Substitutions in a minibinder against a DUF5615 domain-containing protein

The target is a DUF5615 domain-containing protein from an Omnitrophica bacterium.

Target sequence: MRFLIDECVLGKTVKLLRNSGFSVITIQELGKASATNGTVINIANKEKSVIITTDLDFGNLILYPLGSHPGIIVLRPRLDTPEAIDDVHRILLSLLKELKSSEIKESLIIVDRNKYRIKK

Starting binder sequence: GLLDEFEEKRREVREAFARASSKSDFFRRVRAALTRAILRLEAAGDEDSEDKLSDILFNVLKIFKRSVSKEEAYDKVIELIELKIRAARAQ

Modelled complex:
């Protein structure tokens, strides 16, 4: 499974995913810094990559209907403290271990500090 | 309401810019203001406002990472907040 990392996501998250063996590319590495959300969706569809973001606008099912994208994981640490980030990372790794790629693809997943949920 | 929170953040960012001696100092002041508001909204159970302010915080982190000066960071942060204000007024 491949992930496209939105620009707002911290470098610590990118390092975590790569160190855990996941295939990860950032918007910045594609030379698309400052990309709009629409551009991020287009890149994700072209690259067949699940989006990871902290931008809650990606959680808007009217703007980004299920089935219109390869999958979106929205991280909600709320704060940028080490504790909040570590909590969200723990839940993120747990869901990636627990869910098959077929359960993540084309889904919206919200990752809070204590749980994740799959939105429909 | 949420519009009031955004307008207060605009005011606090302007004050932080005026007082800050450097880009780094400006960042610390803006982050502190956002952090205080997020914690207050969490305590009040206002999850929607908390989420909206947290979104601003993470965009501010991105802005300060990319900006080369205090002035560039200021312009981009103010532009971000102004967009949020316009969106809130339009609902």
């Amino acid at each position: 499974m491949r992930f496209l990392i939105d620009e707002c996501v911290l470098g610590k998250t990118v390092k975590l995913l790569r160190n855990s063996g996941f295939s990860v590319i950032t918007i910045q590495e594609l030379g698309k810094a400052s990309a709009t959300n629409g551009t991020v969706i287009n890149i994700a569809n072209k690259e067949k990559s699940v989006i990871i973001t902290t931008d809650l606008d990606f959680g808007n099912l009217i703007l980004y209907p299920l089935g219109s994208h390869p999958g979106i994981i929205v991280l909600r640490p709320r704060l940028d403290t080490p504790e909040a980030i570590d909590d969200v990372h723990r839940i993120l790794l747990s869901l990636l271990k627990e869910l098959k790629s077929s359960e993540i693809k084309e889904s919206l997943i919200i990752v809070d500090r204590n749980k994740y949920r799959i939105k429909k | 309401g949420l519009l009031d929170e955004f307008e207060e953040k605009r005011r606090e960012v302007r004050e932080a810019f005026a007082r800050a001696s450097s880009k780094s100092d400006f960042f610390r002041r803006v982050r502190a203001a956002l952090t205080r508001a997020i914690l207050r909204l969490e305590a009040a159970g206002d999850e929607d406002s908390e989420d909206k302010l947290s979104d601003i915080l993470f965009n501010v982190l991105k802005i300060f990472k990319r900006s080369v000066s205090k002035e560039e960071a200021y312009d981009k942060v103010i532009e971000l907040i102004e967009l949020k204000i316009r969106a809130a007024r339009a609902q």

All structures and effects on binding are computed estimates, and none has been measured experimentally.

The first mutant puts histidine in place of Arg31 and glutamate in place of Phe58, and is predicted to be a far looser binder than the starting design. In that design, the binder's Phe58, on helix 3, lies against target Thr54, Pro77, Leu79, Asp80 and Ile85, while its Arg31, on helix 2, forms a salt bridge with target Asp80. The mutant cannot be placed reliably on the target. A carboxylate probably suits that largely nonpolar patch poorly, though losing the arginine may also matter.

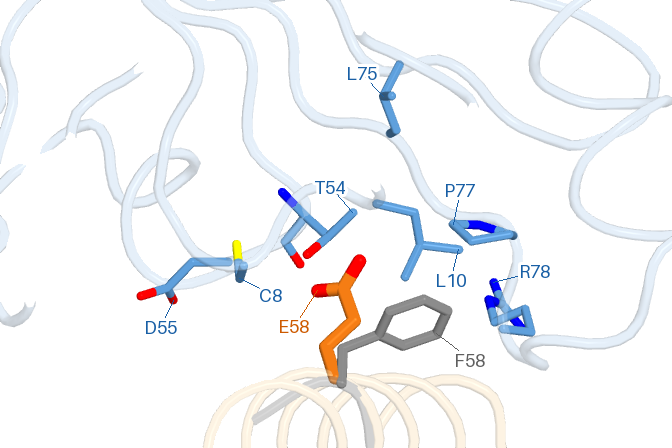
Glutamate (orange) in place of Phe58 (gray), overlaid on the earlier pose, with target residues in blue, including Thr54 and Pro77. In every panel, a dashed line is a polar contact in that particular model; the text counts only contacts that most of the models share.

With isoleucine in place of Asp51 and lysine in place of Phe58, predicted affinity is far lower than at the start. The binder's Asp51 normally pairs with target Arg76 and Arg78 and touches target Leu56. No dependable complex emerges, but isoleucine cannot form salt bridges and lysine is a flexible, charged replacement for a flat ring, so either could be responsible.

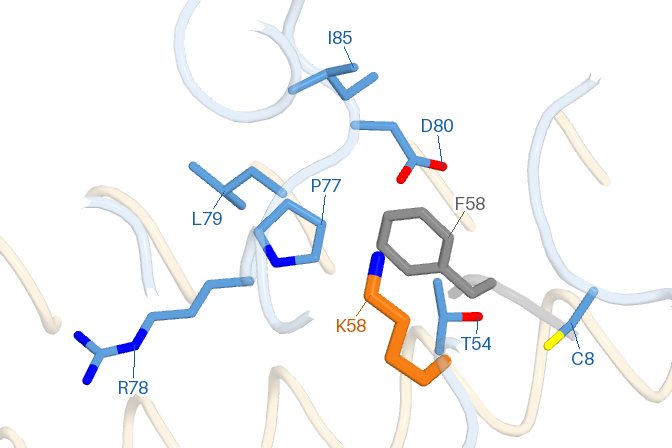
Lysine in place of Phe58, with target Pro77, Leu79, Asp80 and Ile85.

For valine in place of Leu57 and tyrosine in place of Phe58, modelled affinity is severely compromised, and the starting design stays. The binder's Leu57 rests on target Leu79, as does the neighbouring phenylalanine. Both substitutions look conservative, yet the binding mode becomes uncertain. Valine may be too short to reach, or the tyrosine hydroxyl may find neither room nor a partner.

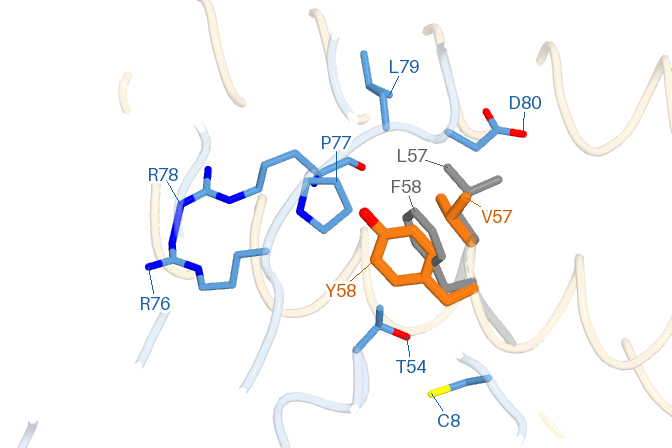
Valine in place of Leu57 and tyrosine in place of Phe58, overlaid on the earlier pose beside target Pro77 and Leu79.

Glutamate in place of Leu57 and methionine in place of Arg66, applied to the starting design, yield a far looser binder in the prediction. The binder's Arg66 had formed a salt bridge with target Glu7 and a hydrogen bond with target Ser34. Methionine gives up that charge, and glutamate would bring an acid against the target's hydrophobic Leu79. With no trustworthy pose, both explanations remain inferences.

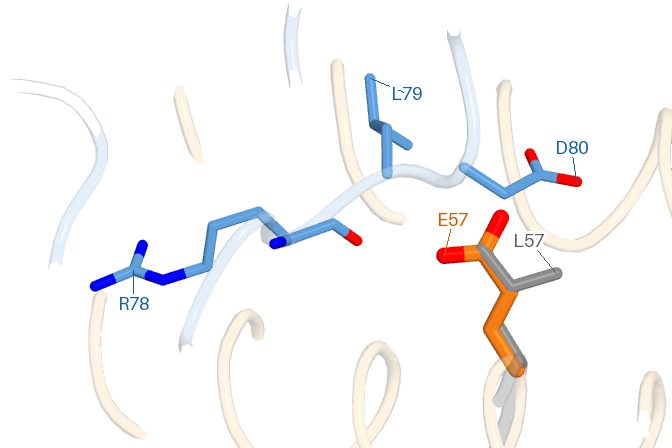
Glutamate in place of Leu57, superimposed on the earlier pose near target Arg78, Leu79 and Asp80.

With tyrosine in place of Lys62 and glutamate in place of Arg86, predicted affinity is higher. Where the binder's lysine simply lay against target Glu7, tyrosine hydrogen-bonds to it and also reaches target Cys8. Binder Asn59 now meets that cysteine too, although binder Arg66 loses its salt bridge and hydrogen bond. Position 86, on helix 4, makes no lasting contact before or after, which points to the tyrosine without isolating it. Both substitutions carry forward in the best design so far.

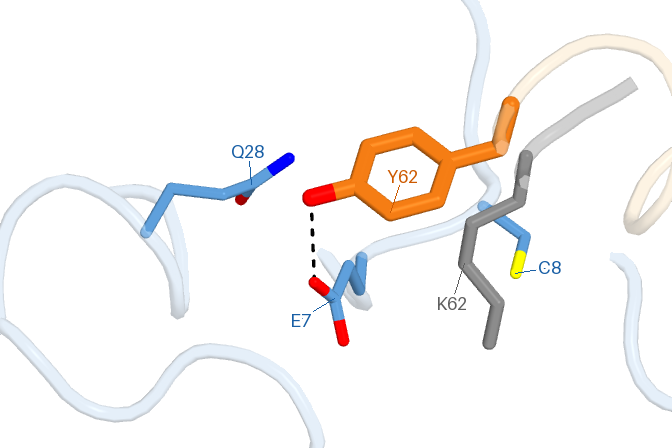
Tyrosine in place of Lys62, with target Glu7, Cys8 and Gln28.

For glutamine in place of both Glu50 and Phe58, computed affinity is badly compromised relative to the best design so far. Binder Glu50 had paired with target Arg78, and the phenylalanine ring had sat among target Leu10, Pro77, Leu79, Asp80 and Ile85. The mutant finds no convincing orientation, perhaps because even an uncharged polar side chain cannot cover that patch as the ring does.

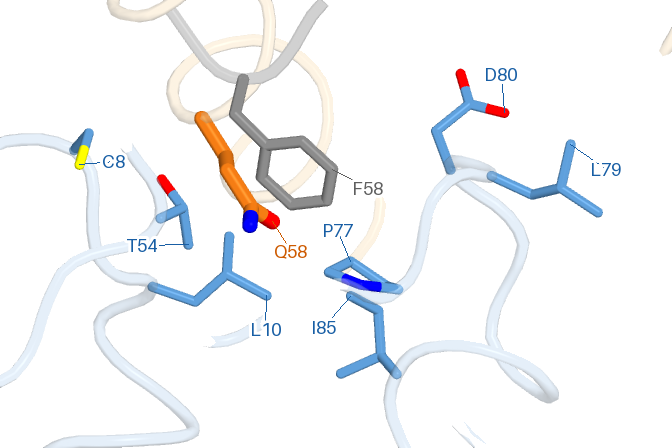
Glutamine in place of Phe58, with target Leu10, Pro77, Leu79 and Ile85.

Alanine in place of Glu50 and histidine in place of Tyr62 yield a binder predicted to be tighter. Alanine still touches target Arg78, and although its own salt bridge is gone, binder Glu42 now pairs with that arginine and binder Ile38 closes against it. Histidine gives up target Cys8 but hydrogen-bonds to both the backbone and side chain of target Glu7. Either site could supply the gain, and this mutant becomes the best design so far.

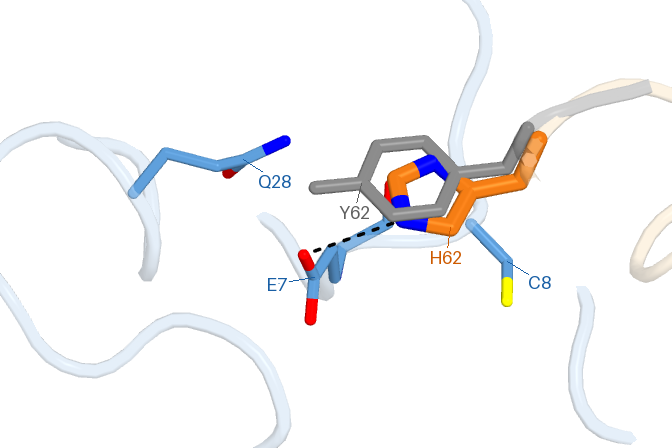
Histidine in place of Tyr62, with target Glu7, Cys8 and Gln28.

With proline in place of the binder's Asp55 and valine in place of His62, expected affinity is lower. Proline removes an acid lying close to the target's own Asp55 and rests against that residue, but it may strain helix 3. Valine touches target Cys8 and loses the hydrogen bonds to target Glu7. New salt bridges from binder Lys52 and Lys84 to target Asp57 apparently do not compensate.

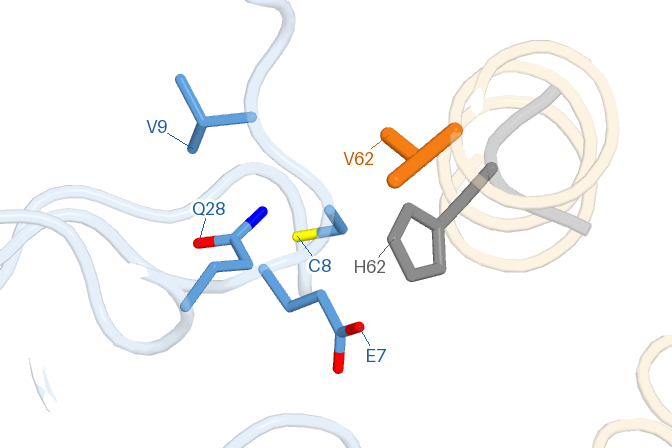
Valine in place of His62, with target Glu7, Cys8 and Val9.

For asparagine in place of Arg31 and isoleucine in place of Arg66, predicted affinity is heavily compromised. The binder's arginines had paired with target Asp80 and Glu7, respectively. Asparagine only grazes the aspartate, and isoleucine has no persistent contact. Binder Glu47 moves against target Arg78 as binder Ile38 leaves it. Long, positive side chains seem valuable opposite those target acids, though the cost cannot be divided between the positions.

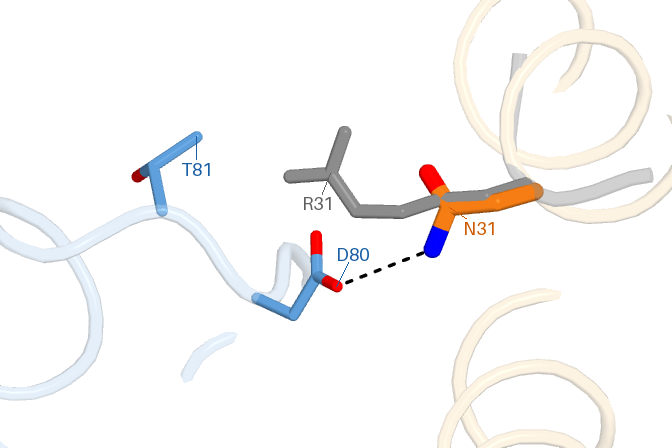
Asparagine in place of Arg31, with target Asp80 and Thr81.

Glutamine in place of Glu42 and glycine in place of Asn59, applied to the best design so far, give a much looser binder by prediction. Glutamine stays against target Arg78 but cannot keep the salt bridge. Glycine, like the asparagine before it, only brushes target Cys8, so any cost there may come from a less stable helix. Binder Asp55 also approaches the like-charged target Asp57, although binder Lys84 gains a salt bridge to that residue.

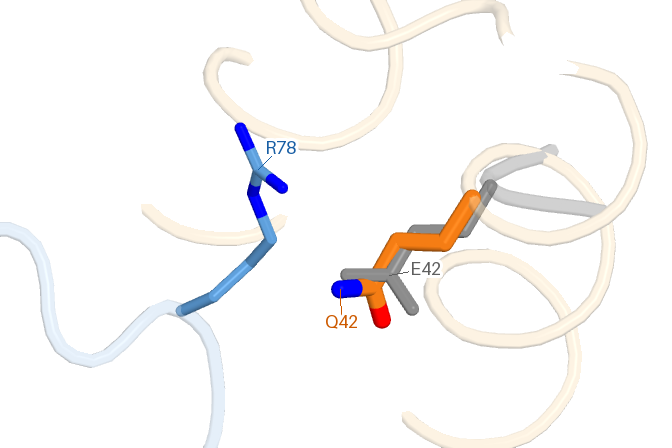
Glutamine in place of Glu42, with target Arg78.

With arginine in place of Glu47 and alanine in place of His62, modelled affinity is about the same, and neither is kept. The binder trades a salt bridge to target Arg78 for a nearby like charge, and alanine touches target Glu7 without hydrogen-bonding. Binder Arg66 regains its hydrogen bond to target Ser34, but the contacts do not really explain why these losses are tolerated.

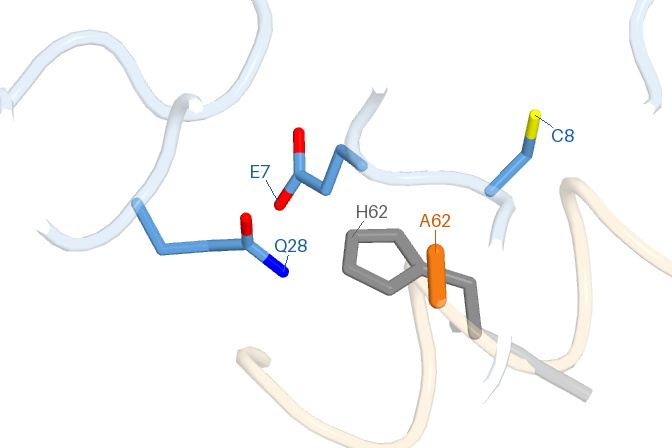
Alanine in place of His62, with target Glu7, Cys8 and Gln28.

For glutamate in place of Leu57 and asparagine in place of Arg66, expected affinity is severely compromised. The substitutions remove the side chains that met target Leu79 and Glu7, and no reliable complex results. This echoes the earlier glutamate at binder position 57 and fits a need for hydrophobic contact there. However, both mutants also lack Arg66, so the glutamate cannot take all the blame.

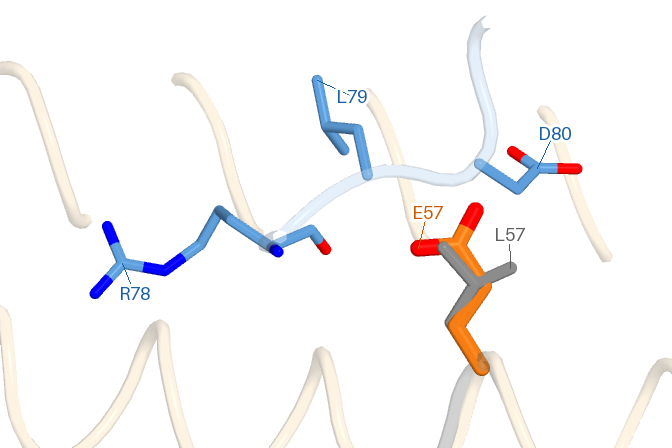
Glutamate in place of Leu57, laid over the earlier pose with target Arg78, Leu79 and Asp80.

Tyrosine in place of Ile38 and histidine in place of Arg66 yield a looser binder in the model. Tyrosine keeps the isoleucine's contacts with target Arg78 and Leu79, but binder Glu42 and Leu39 lose their respective holds on those residues, as though the larger ring crowds its neighbours on helix 2. Histidine, meanwhile, does not maintain the link to target Glu7.

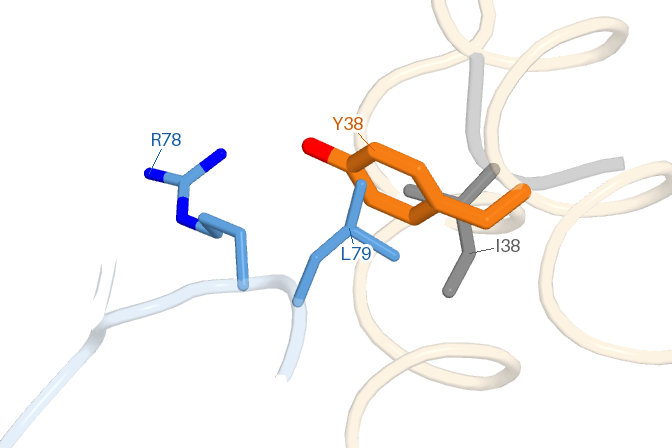
Tyrosine in place of Ile38, with target Arg78 and Leu79.

With tyrosine in place of Leu61 and glutamate in place of His62, predicted affinity is far lower than for the best design so far. Tyrosine preserves the leucine's contact with target Asp80 and adds target Leu10. Glutamate loses the hydrogen bonds to target Glu7 and sets a negative charge beside it. That repulsion is a plausible cause, though the bulkier ring may contribute, and extra contacts from binder Asp55 and Lys84 bring no rescue.

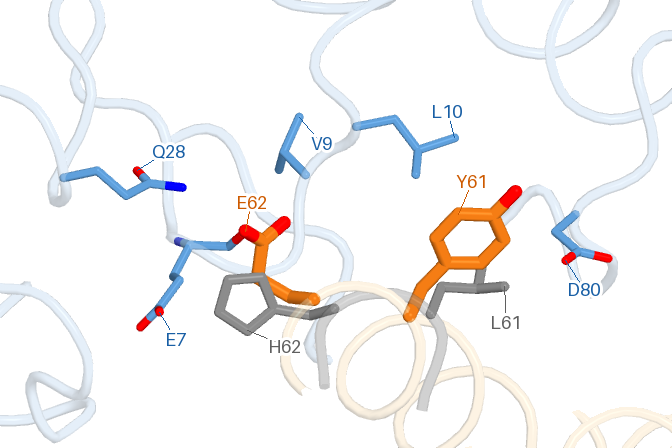
Tyrosine in place of Leu61 and glutamate in place of His62, with target Glu7, Leu10 and Asp80.

For leucine in place of both Arg31 and Thr35, computed affinity is greatly compromised. Binder Thr35 had only skimmed target Leu79, whereas binder Arg31 had a salt bridge to target Asp80. The mutant has no well-defined placement. Loss of the charge pair would fit the earlier result with asparagine at position 31, but added bulk at position 35 could also interfere.

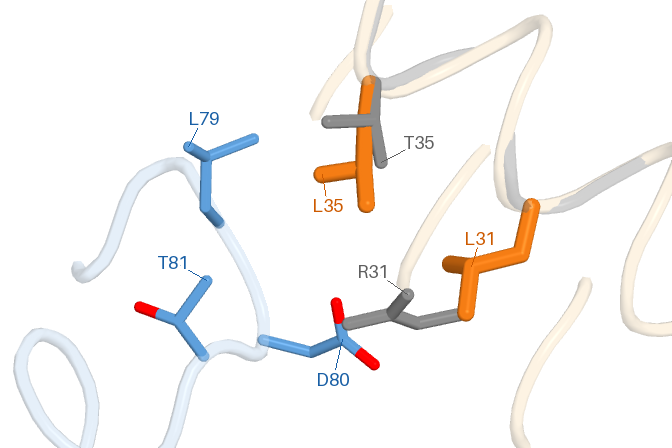
Leucine in place of Arg31 and Thr35, overlaid on the earlier pose beside target Leu79, Asp80 and Thr81.

Glutamate in place of Ala50 and valine in place of Phe58 give a binder expected to be far looser, with no dependable pose. Glutamate restores the binder's original residue beside target Arg78, which was compatible with a defined complex earlier. Suspicion therefore falls mainly on valine, which is hydrophobic but probably too small to span the target patch around Leu10, Pro77 and Ile85.

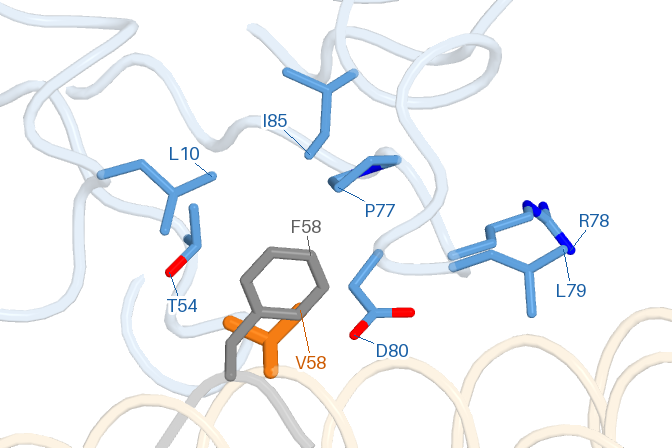
Valine in place of Phe58, with target Leu10, Pro77, Leu79 and Ile85.

With asparagine in place of Glu47 and methionine in place of Ala50, modelled affinity is lower. Asparagine loses the salt bridge to target Arg78 and scarcely reaches it. Methionine touches that arginine as alanine did, but binder Ile38 and Glu42 no longer fit snugly against it. Since an earlier mutant tolerated losing Glu47, crowding by methionine is a reasonable suspect.

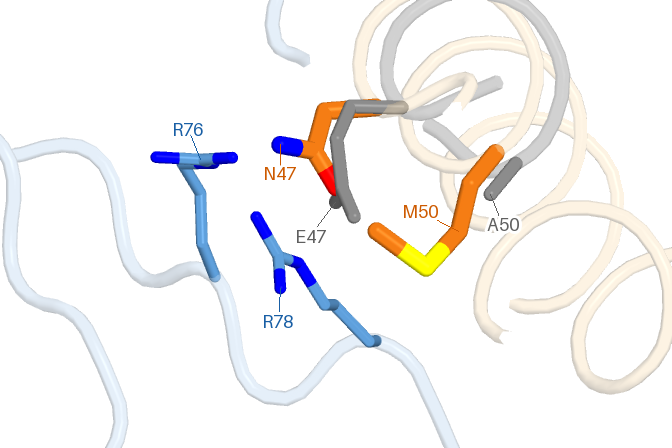
Asparagine in place of Glu47 and methionine in place of Ala50, with target Arg76 and Arg78.

For leucine in place of Thr35 and tryptophan in place of Phe58, predicted affinity is sharply compromised. Leucine, like threonine, makes only glancing contact. Tryptophan still meets target Leu10, Pro77, Asp80 and Ile85, but both it and binder Leu39 lose target Leu79, while binder Leu57 picks up target Asp80. The added bulk appears to disturb the fit around that target leucine.

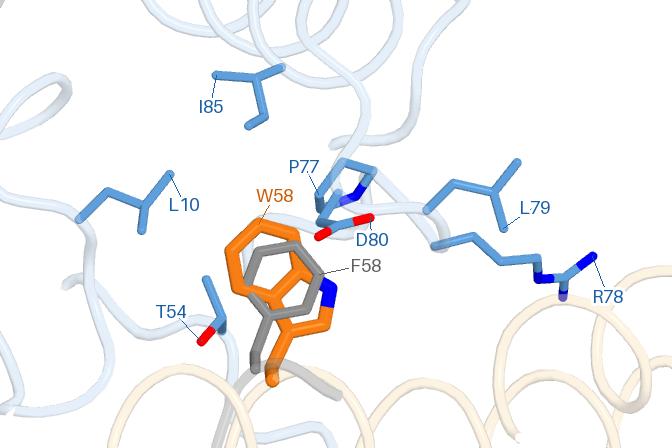
Tryptophan in place of Phe58, with target Leu10, Pro77, Leu79 and Ile85.

Asparagine in place of both Asp55 and His62, applied to the best design so far, yields a binder predicted to be tighter, and both substitutions are kept. Binder Asn55 rests against target Asp55 without the former charge repulsion, and presumably without the strain of proline. Binder Asn62 retains a hydrogen bond to the side chain of target Glu7, though not to its backbone. Relief of repulsion is an appealing explanation, but the substitutions are not tested separately.

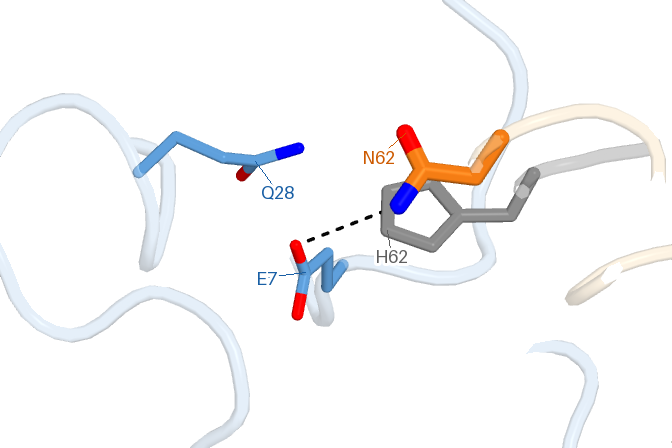
Asparagine in place of His62, with target Glu7 and Gln28.

This mutant is the best design overall, with a confidently modelled interface and far better predicted binding than the start. It carries alanine in place of Glu50, asparagine in place of Asp55 and Lys62, and glutamate in place of Arg86.

Final binder sequence: GLLDEFEEKRREVREAFARASSKSDFFRRVRAALTRAILRLEAAGDEDSADKLSNILFNVLNIFKRSVSKEEAYDKVIELIELKIEAARAQ

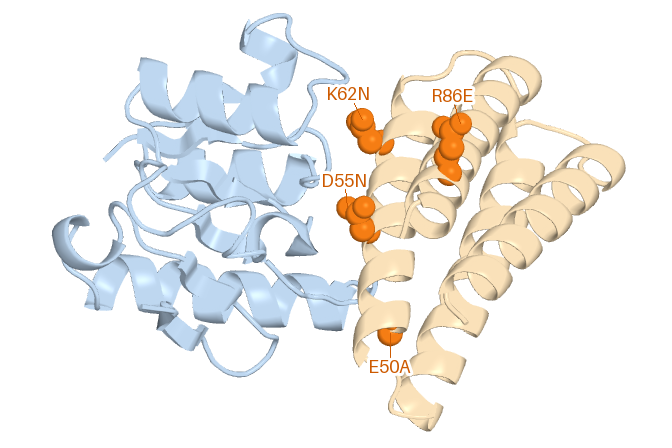
The final complex, with the target pale blue, the binder pale orange and side chains that differ from the start as orange spheres.

The predictions favor a binder whose helices 2 and 3 fit closely around the target loop from Arg76 to Asp80. At the centre they favor phenylalanine at binder position 58, since every mutant replacing it fares far worse, although each also carries another substitution. Binder Thr35, Ile38, Leu39 and Leu57 surround target Leu79, with binder Leu61 alongside, and added charge or bulk in this cluster is best avoided.

Around that centre, the predictions favor complementary charges. Binder Glu42, Glu47 and Asp51 face the target's Arg76 and Arg78, with Glu47 apparently dispensable. Binder Ser54 hydrogen-bonds to the backbone of target Arg78, and a small alanine at position 50 seems to leave that arginine room. Binder Arg31, Lys52 and Arg66 pair with target Asp80, Asp57 and Glu7, respectively. At binder positions 55 and 62, which face target acids, the preference is for neutral polar side chains such as asparagine over negative ones. Proline and glycine within helix 3 appear only in mutants predicted to bind less well.